Mutating a nanobody against a GTP cyclohydrolase II domain protein

The target is a GTP cyclohydrolase II domain-containing protein from Moraxellaceae, possibly a single domain of it: MTSPLVFRMAEGNLQTEFGKLKVTIYNDGQVEATVLQTLELNNTRPVHLRIQSTCITGHYFNSTECSCKEDSDSFQNYISANGNGLLILLNQEGRANGNVAHISSQKLKEDGATQDEAYLRLGFPKDSRDYSIVAKILANLGIKQCLLHSENERKLSTLQKHGISCITFKGK

The starting binder is a 115-residue nanobody (VHH): QVQLQESGGGLVQPGGSLRLSCAASGSVSSLYEVGWYRQPPGKQREWVATILQDDVTLYADSVKGRFAISRDNAKNTVYLQMNDLKPEDTAVYYCNAMTRSRSSWGQGTQVTVSS

Here is the predicted structure of the unmutated complex.
């Protein structure tokens, strides 16, 4: 029995430099997600979506090796100005291999390994992320169409597999 | 800023056609998304169609197969071709343009579908 498939655990408002947004915590029994959304969400038209993994080095330590903070800020600015947006934060540091794996991989990458190779050499899968809770949250919100702010094919295919009509948003 | 001017509305019989235009001026190179919305008498504004920066088009179910959104980048103009018009298509039609940080609306153009 799987109804409901995801539980809304907490809800509140958050004042940000981009404006006031609604924050909600979801849990599917195994995974917790933090959802930041425009105060009004109209599911009768496509919803702008970003799926974000936690990134301590980028968000807290100002790493220049990735663009995840810039992408998150740009997305929040976009939806605050234009409405109808949803950012889903998953605790998936290091491609869900964890922060120990992520930091350990840095030395291997300095020696020429790709990120994939580094994780494999450390004994981890090259990517352990599971986006299924995202589809459950979208279903809970009645969202059937999204404009995904990501070029990650794994995110796109997961959502489409769960019946979400999802198109990559290429706002350059 | 981007300024938008809609045109092409009018009175038309059921089954007829109209072509709406949304002429954009100002900072038009930064447009990410342009959409058509409509507000029927006494109802809330509702989404009709969207064209994305890469020319991907999206439509509300109520207009699929009858309406077509398109863009002429040389003229900075987005069009809504409306065919097989029905009385329920009667509304003020608005153009909306979205940049990275700002949403702009036109003043609207009236479409009336009446016998």
């Amino acid at each position: 029995m799987t109804s409901p498939l995801v539980f809304r655990m907490a809800e509140g408002n958050l004042q940000t430099e981009f404006g006031k947004l609604k924050v909600t915590i979801y849990n599917d029994g195994q995974v917790e997600a933090t959802v930041l959304q425009t105060l009004e969400l109209n599911n009768t038209r496509p919803v702008h979506l970003r799926i974000q993994s936690t990134c301590i080095t980028g968000h807290y330590f100002n790493s220049t090796e990735c663009s995840c903070k810039e992408d998150s800020d740009s997305f929040q600015n976009y939806i605050s100005a234009n409405g109808n947006g949803l950012l889903i934060l998953l605790n998936q540091e290091g491609r869900a291999n964890g922060n120990v794996a992520h930091i350990s991989s840095q030395k291997l990458k300095e020696d020429g390994a790709t990120q994939d190779e580094a994780y494999l050499r450390l004994g981890f899968p090259k990517d352990s992320r599971d986006y299924s809770i995202v589809a459950k949250i979208l279903a809970n919100l009645g969202i059937k169409q999204c404009l995904l702010h990501s070029e990650n094919e794994r995110k796109l295919s997961t959502l489409q597999k769960h019946g979400i009509s999802c198109i990559t948003f290429k706002g350059k | 800023q981007v300024q938008l001017q809609e045109s092409g509305g009018g009175l038309v019989q059921p089954g007829g056609s109209l072509r709406l235009s949304c002429a954009a001026s100002g900072s038009v190179s930064s447009l990410y998304e342009v959409g058509w919305y409509r507000q029927p008498p006494g109802k809330q504004r509702e989404w009709v169609a969207t064209i994305l920066q890469d020319d991907v088009t999206l439509y509300a179910d109520s207009v699929k197969g009858r309406f077509a959104i398109s863009r002429d980048n040389a003229k900075n103009t987005v069009y809504l071709q409306m065919n097989d018009l029905k009385p329920e298509d009667t509304a003020v039609y608005y153009c909306n343009a979205m940049t990275r940080s700002r949403s702009s609306w036109g003043q609207g153009t009236q479409v009336t579908v009446s016998s």

The site on the target takes in helical residues Y78, A81 and N82, strand residues H48, 145–147 and 165–168, and loop residues 44–46 and 169–172 at the end of the chain. Numbering runs sequentially along each chain and follows no antibody scheme. All structures here are predictions, and every effect on binding is computed from them, not measured. Mutations are always in the binder, and each variant is compared with its parent, the best design up to that point.

The first variant carries L52M and R100Y. L52 in CDR2 rests against target L147 and F169, and R100 in CDR3 hydrogen-bonds to the backbone of target K172. The pair is a large predicted loss for binding. M52 keeps both neighbours, while Y100 gives up K172, lies against target Y78 and bonds through its backbone to target N77. The ring may fit poorly here, but the contacts do not clearly account for so large a drop.

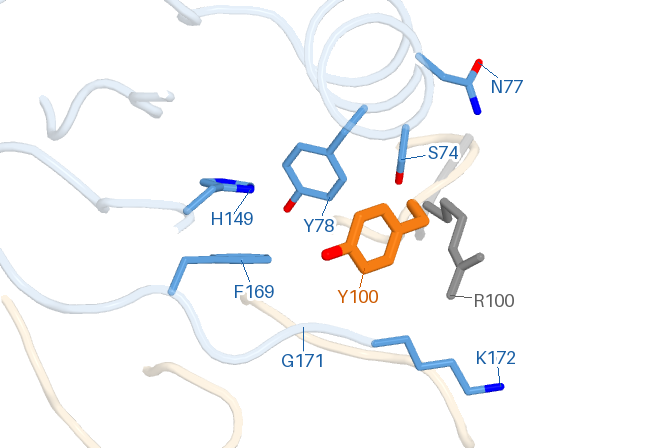
R100Y near target N77, Y78 and K172, with the old side chain in gray, the new one in orange and target residues in blue. Only one of the repeated predictions is pictured each time, with dashes for its possible hydrogen bonds; the description keeps to bonds found in a majority of the models.

Next come Y32L, L52H and M98Q. Y32 in CDR1 sits against target Y78, F169, G171 and K172 and bonds to the K172 backbone. L52 covers target L147 and F169, and M98 in CDR3 leans on target N82. Engineered into the parent, these mutations greatly loosen predicted binding, and no reliable complex emerges. Losing an aromatic ring and making two nonpolar contacts polar could each contribute.

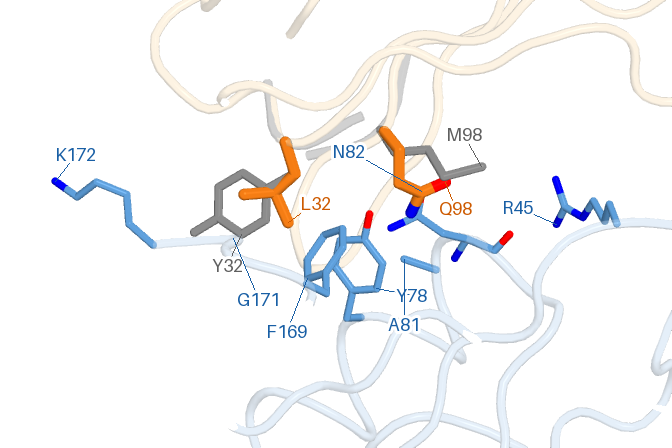
Y32L and M98Q laid onto the parent's pose, near target Y78, N82 and F169.

D54Q, L58I and S101D alter one close contact and two marginal ones. L58 in CDR2 packs against target P46 and I167, while D54 grazes target K170 and S101 grazes target N77 and A81. Against the parent, the computed result is far worse, with the binder's placement uncertain. Isoleucine branches closer to the backbone and may fit less well, though the two charge changes are also suspects.

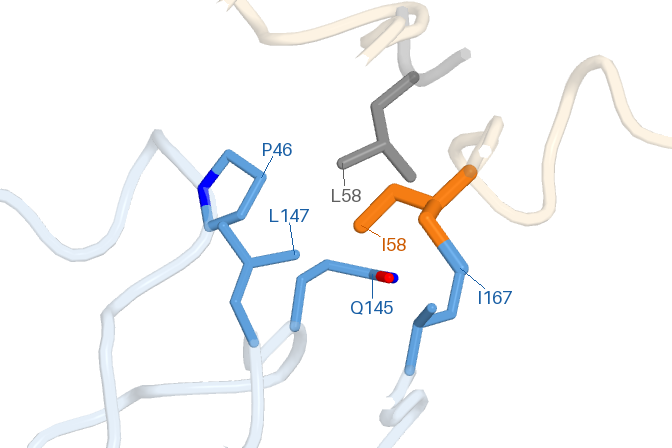
L58I among target P46, Q145, L147 and I167.

L58M is paired with T99S. L58 touches target P46 and I167, and the backbone of T99 in CDR3 bonds to target N82. With these mutations, the binder is predicted to hold the target less firmly. M58 adds target Q145 and L147 to its neighbours, S99 keeps the backbone bond, and binder W47 reaches Q145. Binder E33 loses its hydrogen bond to target Y78, but the contacts overall give no clear explanation.

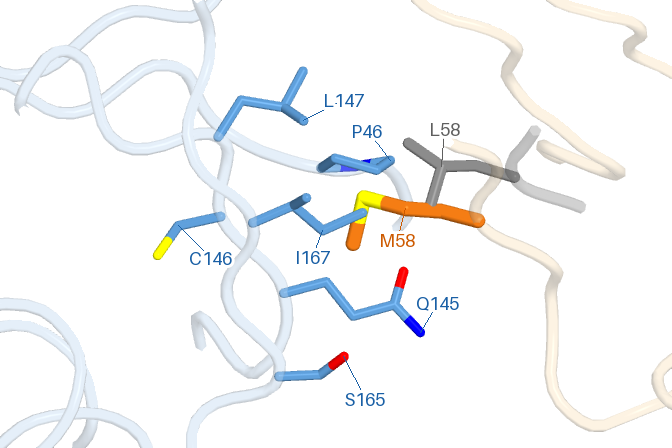
L58M with target P46, Q145, L147 and I167.

Y32G removes the ring lying against target Y78, F169, G171 and K172, while R102S and S103D change CDR3 residues that only brush target A81 and N82. The combination is a large loss for modelled binding and yields no dependable pose. Glycine probably leaves a gap where the tyrosine sat, although the CDR3 tip also swings from positive to negative.

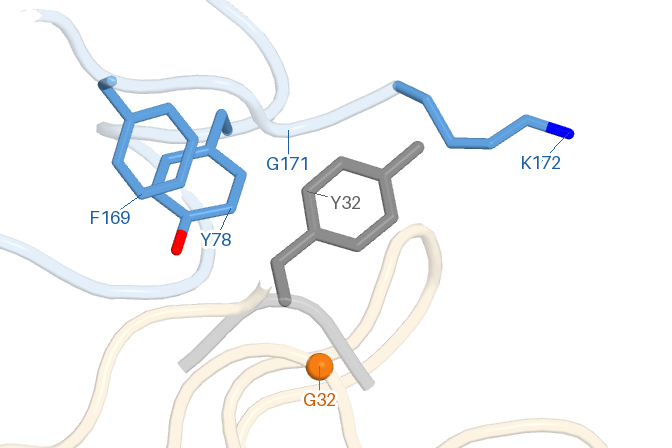
Y32G laid onto the parent's pose, beside target Y78, F169, G171 and K172.

D54S, L58P and R102D replace the leucine on target P46 and I167, along with residues at the fringes of target K170 (D54) and A81 and N82 (R102). In the parent, they sharply weaken predicted binding, leaving the docking unresolved. Proline lacks a backbone NH and could distort the strand at 58, but its effect is not isolated.

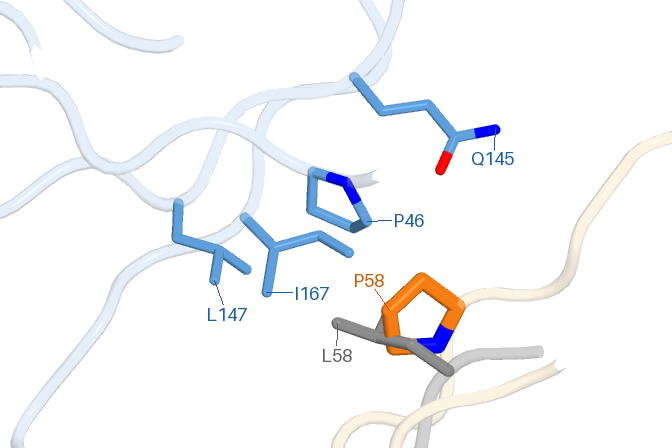
L58P near target P46, Q145, L147 and I167.

Another variant combines Y32F, D54Y and L58M. Y32 packs on the target's Y78 and chain end, D54 just reaches target K170, and L58 meets target P46 and I167. Its prediction is far worse than the parent's and gives no trustworthy arrangement. Phenylalanine keeps the ring, so the missing hydroxyl may matter, as may trading the acid near K170 for a bulky aromatic.

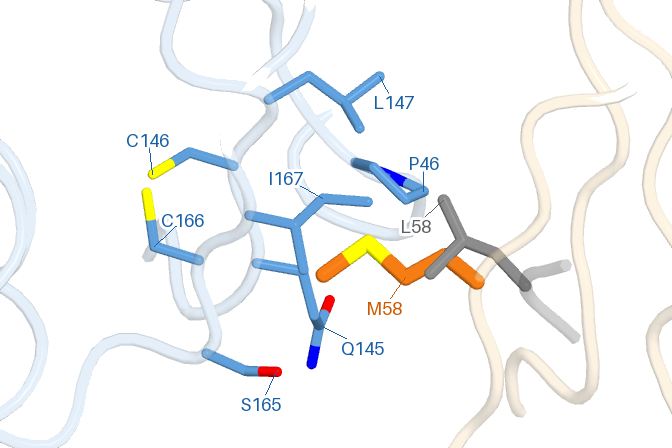
L58M beside target P46, L147, C166 and I167.

Y32L, E33K and Q53F change three hydrogen-bonding residues. Y32 and Q53 bond to the backbone of target K172, and E33 in CDR1 bonds to target H48 and Y78. With all three, the binder is expected to hold the target much less firmly, and it finds no settled position. Lysine cannot accept hydrogen bonds as glutamate does, and the other new side chains form none, so much of the polar network is probably gone.

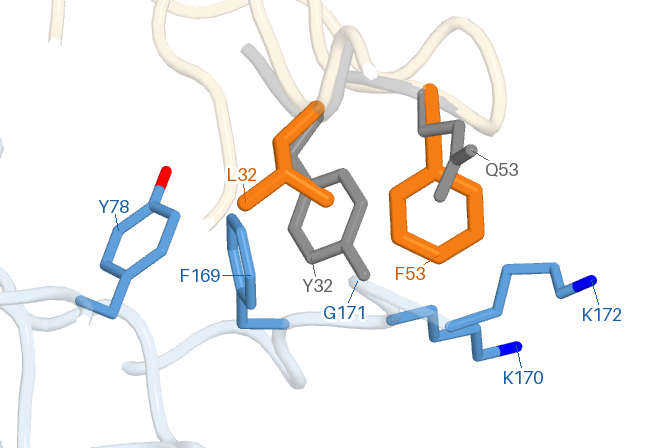
Y32L and Q53F laid onto the parent's pose, near target F169, G171 and K172.

Y32L and L52F act on two residues that share target F169, with Y32 also touching target Y78, G171 and K172, and L52 touching target L147. This is a large predicted loss, with no convincing complex. A ring added at 52 apparently does not make up for one removed at 32, and may itself crowd the site.

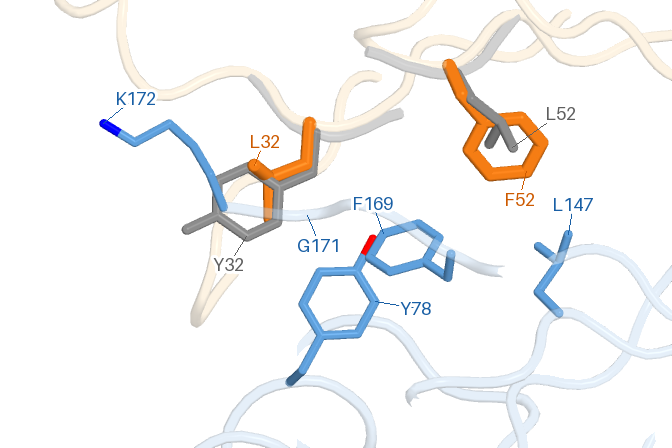
Y32L and L52F laid onto the parent's pose, around target Y78, L147 and F169.

Y32L is then combined with E33N and T99Q. Y32 lies along the target's chain end, E33 bonds to target H48 and Y78, and the T99 backbone bonds to target N82. Introduced into the parent, the set loosens computed binding severely, and the pose is unreliable. Asparagine is shorter than glutamate and uncharged, so it may miss its partners, but Y32L, already in several losing variants, could be enough on its own.

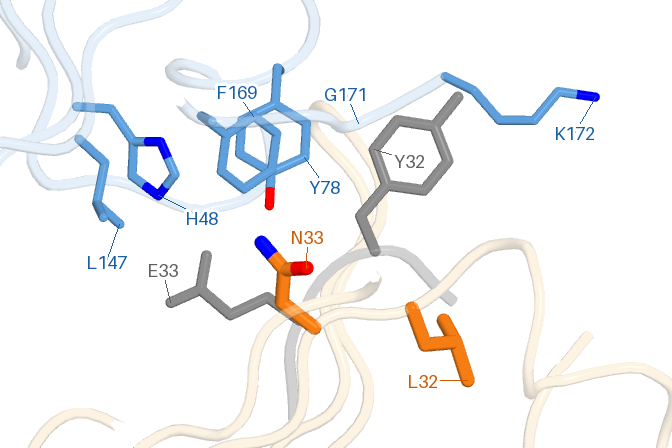
E33N and Y32L laid onto the parent's pose, near target H48, Y78 and F169.

M98W, R100D and S101Y all fall in CDR3. M98 rests on target N82, R100 bonds to the target K172 backbone, and S101 skims target N77 and A81. Relative to the parent, predicted binding is far worse, and the model cannot place the binder with confidence. Two large aromatics may be too much beside the target helix, though no single mutation can be blamed.

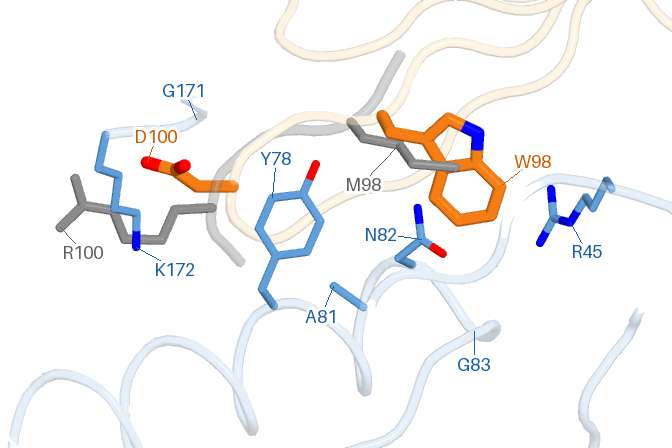
M98W and R100D near target Y78, A81, N82 and K172.

V56A and T99S each shorten a side chain. V56 in CDR2 packs on target I167, and T99 bonds through its backbone to target N82. With this pair, the binder is predicted to hold the target more firmly, and the variant becomes the parent. A56 and S99 make only faint contact, and binder E33 and M98 lose their hold on target Y78 and N82 respectively. In exchange, binder L52 reaches target I167, W47 reaches target Q145, and D54 forms a salt bridge with target K170. The smaller residue at 56 may let CDR2 settle closer. T99S also appears in an earlier loss, which points toward V56A without proving it.

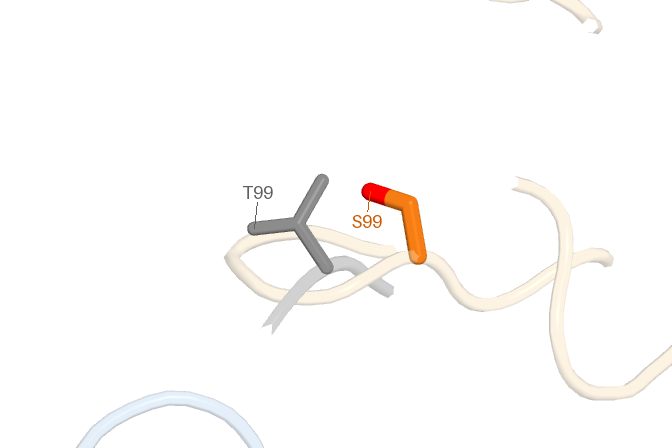
T99S, with no target residue close enough to be drawn.

A56M, L58Y and R102S are made in this new parent, where A56 grazes target I167, L58 packs on target P46, S165 and I167, and R102 grazes target N82. They are a large loss for predicted binding, and no firm pose results. Two bigger side chains next to I167 could push CDR2 away, although R102S may contribute.

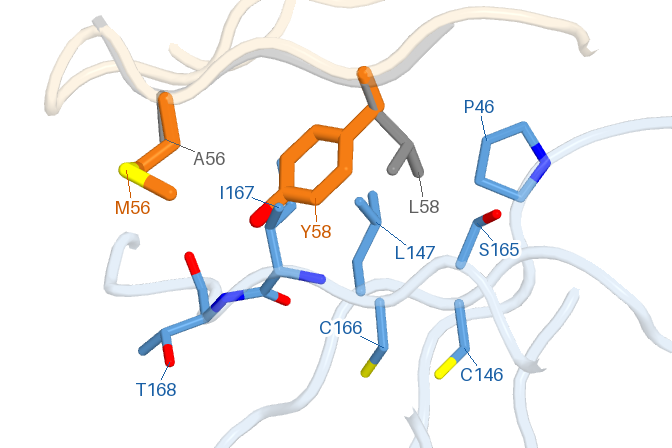
L58Y and A56M laid onto the parent's pose, near target P46, S165 and I167.

L58M, R100E and S103P come next. L58 lies on target P46, S165 and I167, R100 now only brushes target A81 and N82, and S103 has no lasting contact. Engineered into the parent, the mutations tighten predicted binding, and all three are carried forward. M58 spreads over target P46, Q145, L147, C166 and I167, E100 forms a salt bridge with target K172, and P103 packs on target N82. Binder E33 and M98 regain target Y78 and N82. A flexible nonpolar chain plausibly suits the strand surface, and an acid suits the lysine. L58M also occurs in two losses, however, so credit belongs to the set.

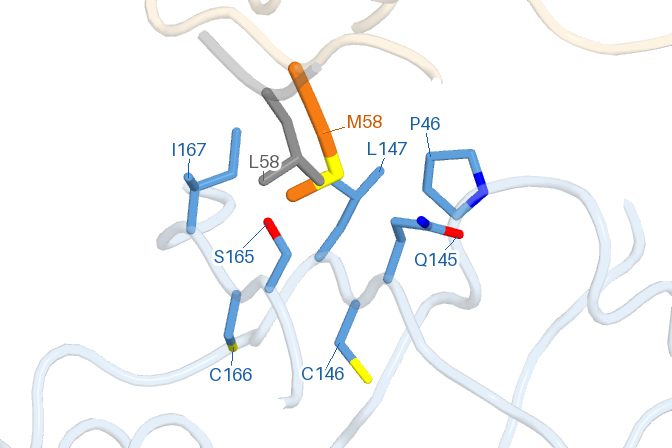
L58M against target P46, Q145, L147, C166 and I167.

Q53G, T57M and S99G follow. In CDR2, Q53 is at the edge of target G171 and T57 at the edge of target I167, while the S99 backbone bonds to target N82. Compared with the parent, computed binding is better, and the mutations are kept. G53 makes no steady contact, M57 stays peripheral, and G99 retains the bond, which needs no side chain. Binder Y32 shifts its packing from target K172 to K170 and bonds to the K170 backbone, E33 gains target F169, and L52 leaves target L147. The glycines may give CDR1 room to reseat, though their effect is not separated from T57M.

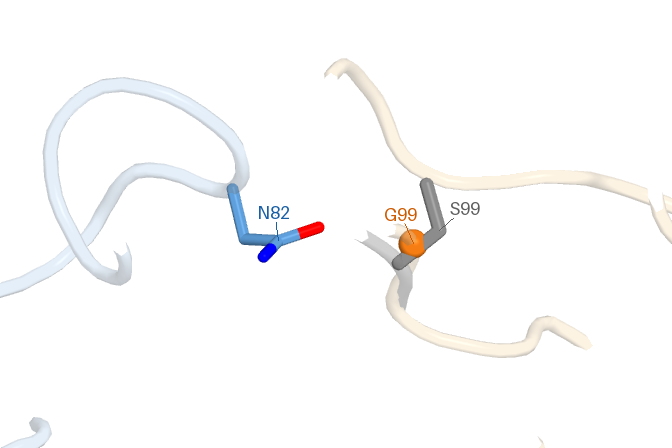
S99G beside target N82.

This variant is the best overall, with a confidently modelled interface and far better predicted binding than the start. It carries Q53G, V56A, T57M, L58M, T99G, R100E and S103P: QVQLQESGGGLVQPGGSLRLSCAASGSVSSLYEVGWYRQPPGKQREWVATILGDDAMMYADSVKGRFAISRDNAKNTVYLQMNDLKPEDTAVYYCNAMGESRPSWGQGTQVTVSS

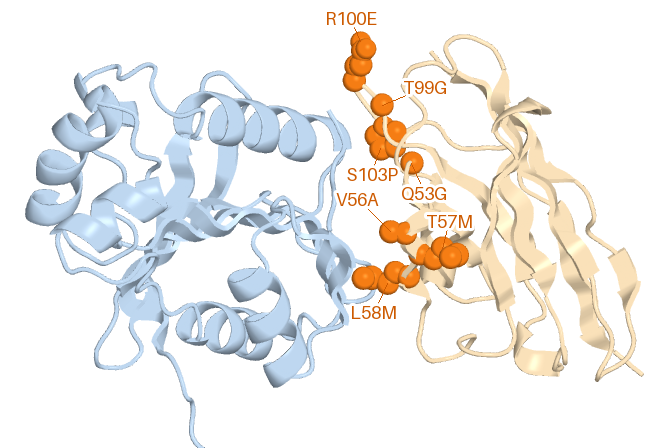
The final complex, with the target in pale blue, the binder in pale orange and side chains that differ from the start as orange spheres.

The predictions favor keeping binder Y32 against target F169, K170 and G171, with hydrogen bonds to their backbone at K170 and G171, and E33 bonded to target H48 and Y78. They favor medium nonpolar side chains at binder 52 and 58, with leucine on target I167 and F169 and methionine spanning target P46 and the strands, backed by framework Y37 and W47 at target R45. An acid at binder 54 suits target K170. One at 100 can reach target K172, though that bridge is not among the final design's main contacts. Target N82 is met by binder M98, P103 and the backbone of residue 99, and small residues at 53, 56 and 99 accompany the gains.

The predictions disfavor replacing Y32, E33, L52, D54 or M98, and placing new aromatics in CDR2 or CDR3. Every variant that does so fares far worse, but each carries several mutations, so these cautions are firmer for the combinations than for any one position.